Minibinder design against a DUF6911 family protein from Achromobacter ruhlandii

Target sequence: MDERLQEYSKGLPGVLVARLDPSPKFGPQKLRLYAEEFNYLLMLGEYSDNGDYAVRTLRTSSADTFKAIFGEPYPAASITTDFLLVCQIFKEFVERHDVSKEMMLE

Starting minibinder sequence: MKIRVEFNFPNLPAIEVEIEKIDGNKLRFRNLKTGEEIIFDLDDNSYSSTATDEEFLAFASFFLKILRKGR

The site combines a target strand, Gly14 to Asp21, with helical surfaces around target residues 4–8 and 83–94. The 71-residue binder pairs its first strand with the target strand and lays its helix against the helical surfaces. All structures and binding effects here are computed and would need confirming by experiment. Each design makes swaps in the template, the best binder so far, and is compared with it.

Phe9→Tyr is predicted to leave binding about the same. The loop residue still touches target Tyr8, now also hydrogen bonding to its backbone and reaching target Leu12. The new bond may only repay the cost of taking a hydroxyl out of water. The starting binder remains the template.

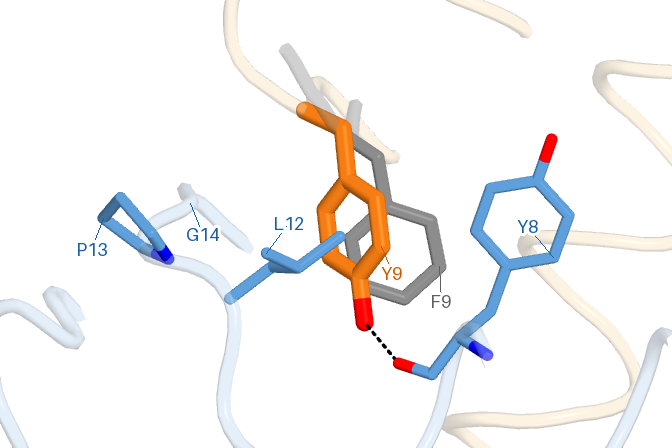
Phe9→Tyr near target Tyr8 and Leu12, with the old side chain gray, the new one orange and target residues blue. These views use one predicted model apiece and draw its polar contacts as dashes; the text follows the consensus of the predictions, so the two can differ.

Ile3→Phe + Ile66→Glu is expected to reduce affinity sharply, and the complex can no longer be modelled reliably. In the template, strand residue Ile3 nestles among target Ala18, Leu20 and Val94, while helix residue Ile66 meets target Cys87. A ring may crowd the first spot, and a charge may suit the second poorly, but their effects cannot be separated.

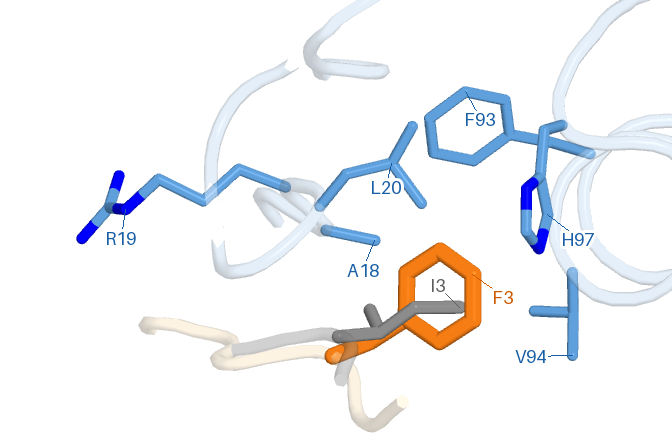
Ile3→Phe beside target Ala18, Leu20 and Val94.

Phe9→Ile + Lys65→Met is predicted to strengthen binding. Position 9 gives up target Tyr8 and only grazes target Pro13. On the helix, Lys65 has no lasting partner, whereas methionine reaches target Phe83. That hydrophobic contact could outweigh the losses, which include binder Glu54's salt bridge to target Arg4, though neither swap is tested alone. This becomes the template.

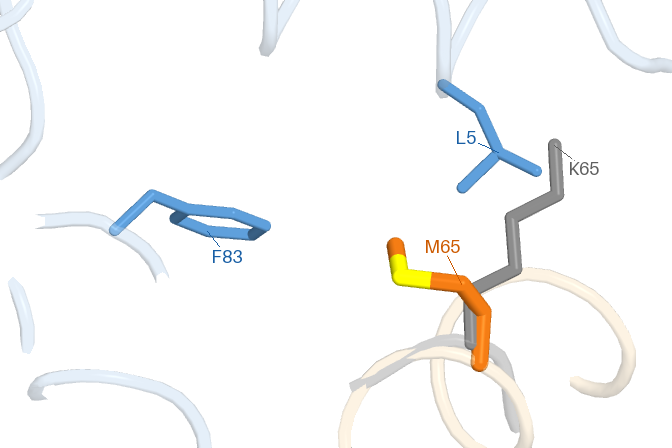
Lys65→Met with target Leu5 and Phe83.

Arg71→Gln is computed to be favorable. Both versions of the binder's last residue lie against target Lys91, so the contacts show no difference. A neutral amide plausibly makes a better neighbor for lysine than another positive charge does. Gln71 joins the template.

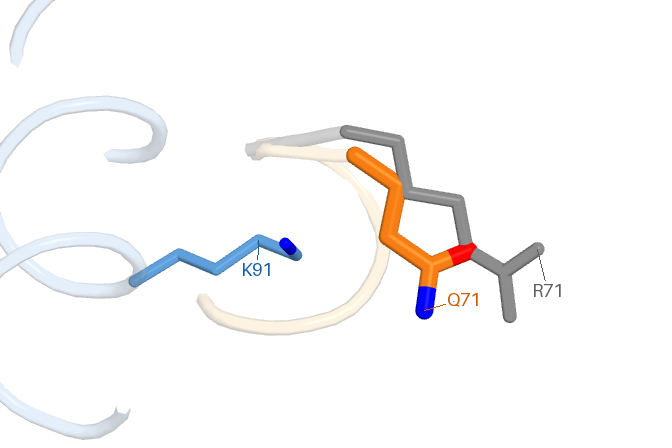
Arg71→Gln next to target Lys91.

With Asn8→Asp, binding is predicted to weaken. The strand keeps its backbone hydrogen bond to target Val15, while target Arg19 gains a salt bridge with binder Glu16 and a like-charged neighbor in binder Arg4. These shifts offer no clear explanation, although a charge may be costly so close to the interface. Asn8 stays.

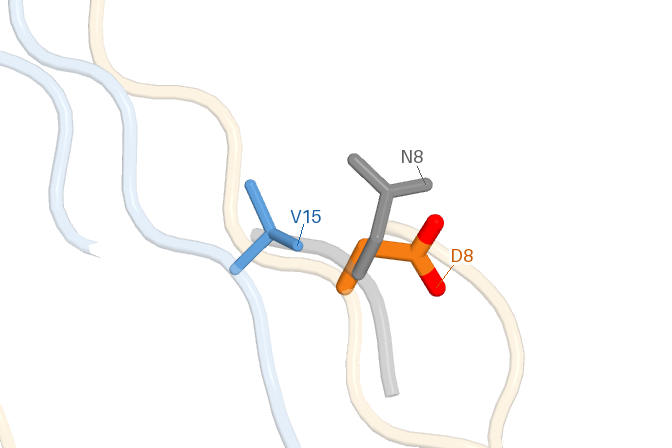
Asn8→Asp beside target Val15.

Pro10→Ile is expected to reduce affinity. Proline rests against target Pro13. Isoleucine keeps that contact, adds a backbone hydrogen bond to it and reaches target Phe70. Proline's stiffening of the loop may be worth more than these additions, and binder Arg4 again approaches target Arg19. The swap is dropped.

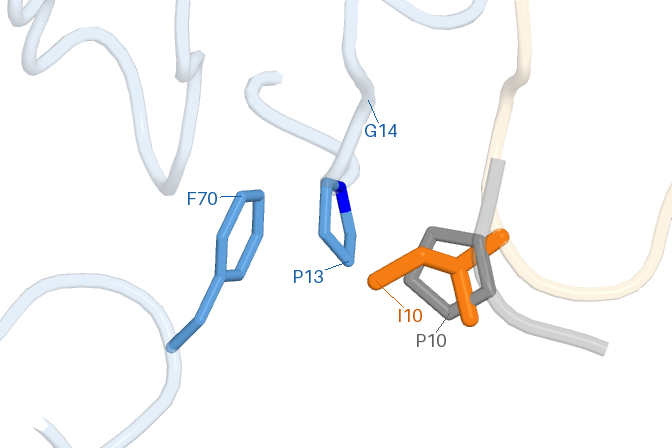
Pro10→Ile with target Pro13, Gly14 and Phe70.

Arg4→Ser + Gln71→Arg is computed to be strongly unfavorable. Serine preserves the strand's backbone bond to target Arg19 but loses the salt bridge to target Asp21. Arg71 returns a positive charge beside target Lys91, undoing an earlier predicted gain. Both probably contribute, and the template keeps neither.

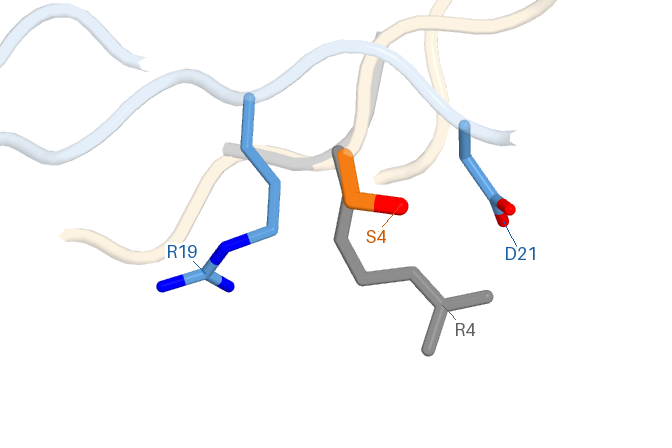
Arg4→Ser near target Arg19 and Asp21.

Val5→Phe + Leu57→Ala is predicted to weaken binding greatly. Phenylalanine retains valine's contacts with target Leu16 and Ala18 and extends to target Phe90, but binder Phe63 loses target Leu16. On the helix, alanine gives up leucine's contact with target Met1. The ring may wedge the interface apart, or the shorter side chain may leave a gap. Both swaps are discarded.

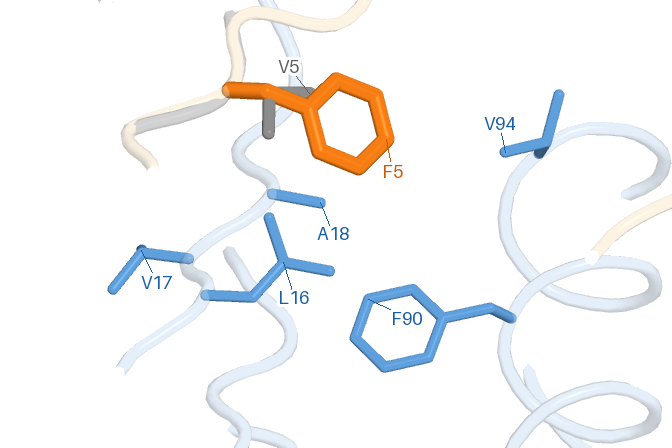
Val5→Phe among target Leu16, Ala18 and Phe90.

Glu18→Tyr has little expected effect on affinity. On the binder's second strand, it replaces a negative charge near target Asp21 with a ring that touches and hydrogen bonds to that residue. The chemistry looks better matched, but this edge position may contribute little. Glu18 is retained.

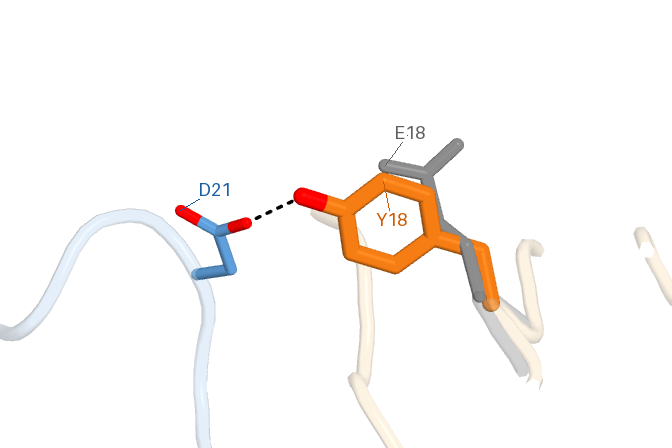
Glu18→Tyr beside target Asp21.

Leu67→Met + Lys69→Met is computed to be unfavorable. Both helix positions gain partners: Met67 adds target Glu95 to Lys91 and Val94, and Met69 adds target Phe83 and Leu84 to Cys87. Binder Phe63, however, again loses target Leu16, suggesting that wider contact at the rim comes at the center's expense. The template is unchanged.

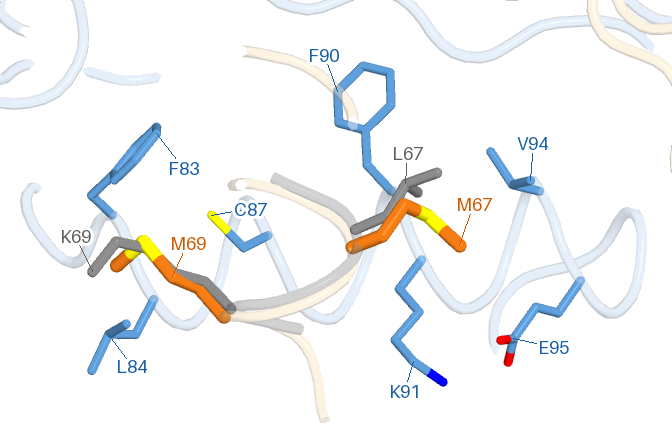
Leu67→Met + Lys69→Met along target Phe83, Leu84, Cys87, Lys91, Val94 and Glu95.

Ala58→Trp + Ile66→Met is expected to enhance affinity. Alanine only brushes target Met1 and Arg4, whereas tryptophan lies against target Arg4 and Leu5. Methionine reaches beyond target Cys87 to Leu16 and Phe90. Binder Phe59 also gains target Leu16, and binder Phe62 gains target Phe83. Together the swaps appear to seat the helix more fully on the hydrophobic surface, and both enter the template.

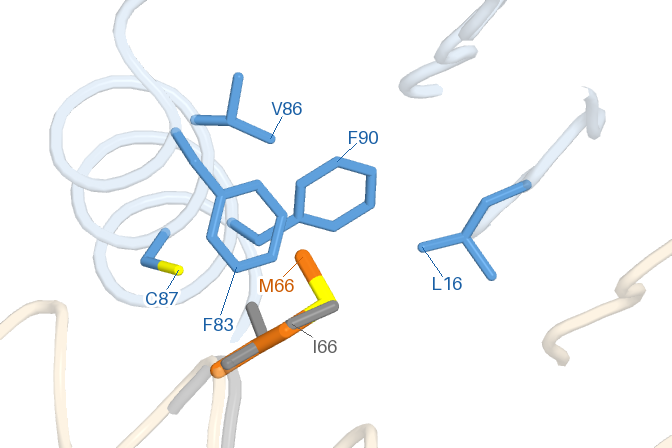
Ile66→Met among target Leu16, Cys87 and Phe90.

For Met1→Gly, predicted binding is essentially unchanged. Methionine touches target Leu20, Asp21 and His97, while glycine just skims Asp21. Contacts made by a mobile chain end may be worth little. The template keeps Met1.

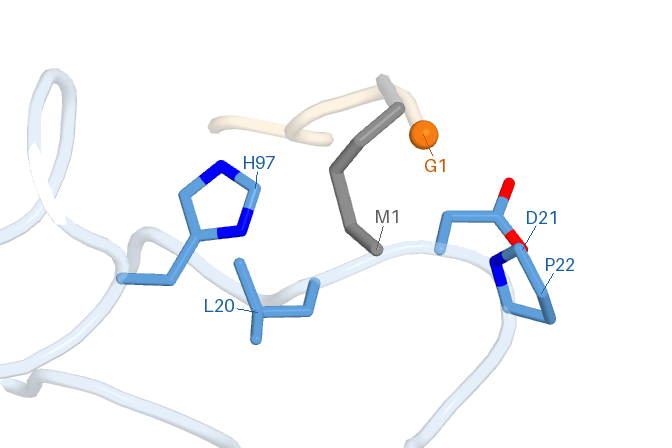
Met1→Gly near target Leu20, Asp21 and His97.

Ile3→Val + Ile9→Leu is predicted to weaken binding. Valine, one carbon shorter, holds target Ala18 and Val94 but loses Leu20. Leucine shifts the loop contact from target Pro13 back to Tyr8, and binder Val5 picks up target Leu16. An underfilled pocket at position 3 is a plausible cause, though the loop swap may share responsibility. Both isoleucines stay.

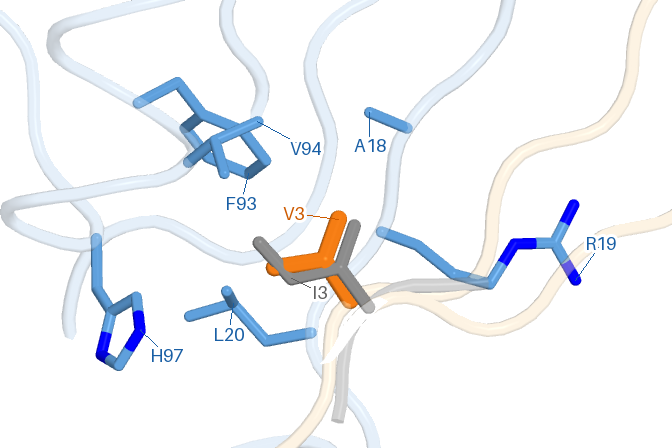
Ile3→Val beside target Ala18, Leu20 and Val94.

Glu6→Leu is computed to be roughly neutral. Either residue makes the backbone hydrogen bond to target Val17, although binder Phe7 loses touch with target Val15. Position 6 seems to act mainly through its backbone in this template, and it remains glutamate.

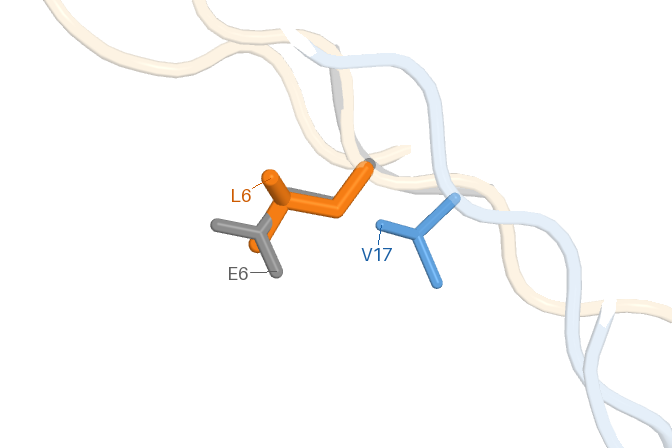
Glu6→Leu across from target Val17.

Glu6→Leu + Trp58→Ile is expected to reduce affinity. The bond to target Val17 persists, while position 58 keeps target Arg4 and trades Leu5 for Tyr8. Binder Phe7 loses target Val15 and binder Phe59 loses target Leu16, despite gains elsewhere such as the restored salt bridge from binder Glu54 to target Arg4. Since Leu6 alone changes little, suspicion falls on losing tryptophan in this combination. Neither swap is kept.

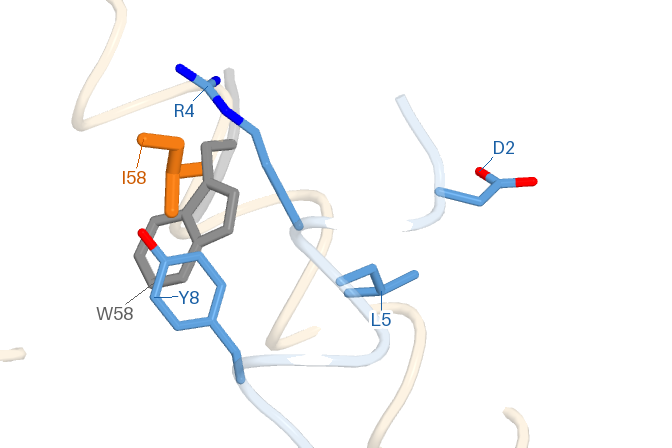
Trp58→Ile with target Arg4, Leu5 and Tyr8.

Phe7→His + Phe59→Arg is computed to be unfavorable. Of Phe7's target partners, Tyr8, Val15 and Leu16, histidine keeps only Leu16. Arginine leaves target Leu16 and scarcely reaches Tyr8, and binder Phe63 loses target Phe90 and Val94. Polar side chains likely disrupt this hydrophobic cluster, so both phenylalanines remain.

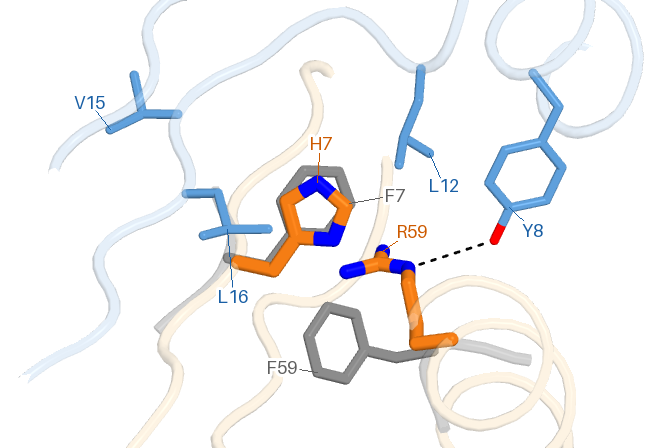
Phe7→His + Phe59→Arg around target Tyr8, Val15 and Leu16.

Phe7→Leu + Trp58→Ile is predicted to bind about as well as the template. Leucine loses target Val15 but holds Tyr8 and Leu16, and this time Ile58 sits against target Met1 and Leu5. Tryptophan is therefore not indispensable, and the effect of replacing it seems to depend on how its neighbors settle. The template stands.

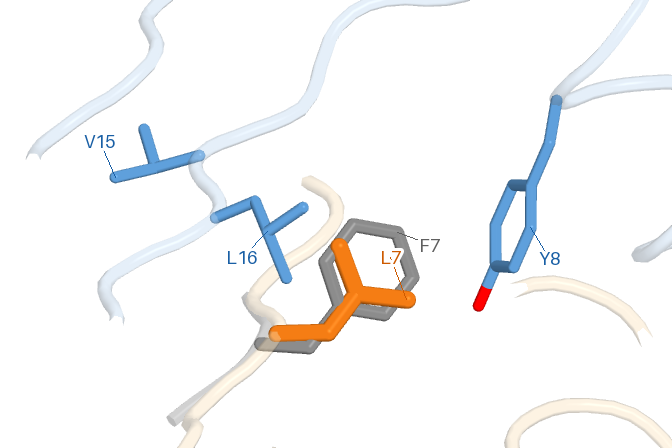
Phe7→Leu with target Tyr8, Val15 and Leu16.

The best design overall carries Phe9→Ile + Ala58→Trp + Lys65→Met + Ile66→Met + Arg71→Gln. It has a confidently modelled interface and is predicted to bind far more strongly than the starting binder.

Final sequence: MKIRVEFNIPNLPAIEVEIEKIDGNKLRFRNLKTGEEIIFDLDDNSYSSTATDEEFLWFASFFLMMLRKGQ

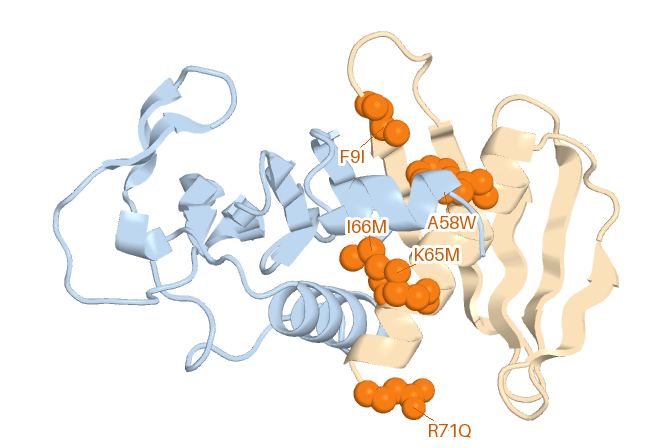
The final complex, with the target pale blue, the binder pale orange and side chains that differ from the start as orange spheres.

The predictions favor a binder that pairs with the target strand and covers the neighboring hydrophobic surface. Binder residues 2, 4, 6 and 8 supply the backbone bonds, with arginine at 4 near target Asp21 and neutral asparagine at 8. Between them, the favored designs keep medium-sized aliphatic residues, Ile3 and Val5, and a nonpolar side chain at 7, with proline at 10 in the following loop.

On the helix, the predictions favor phenylalanines at 59, 62 and 63, methionine at 65 against target Phe83, and methionine at 66 reaching target Leu16, Cys87 and Phe90. Position 58 suits a sizeable hydrophobic residue near target Leu5, and position 71 a neutral one beside target Lys91. The side chains tried at 1, 6 and 18 make little difference alone.

The likely things to avoid, several inferred from paired swaps, are charges at 59 or 66, rings at 3 or 5, a negative charge at 8 and a positive one at 71. Extra contacts are no guarantee of a predicted gain, especially when binder Phe63 loses its hold on target Leu16.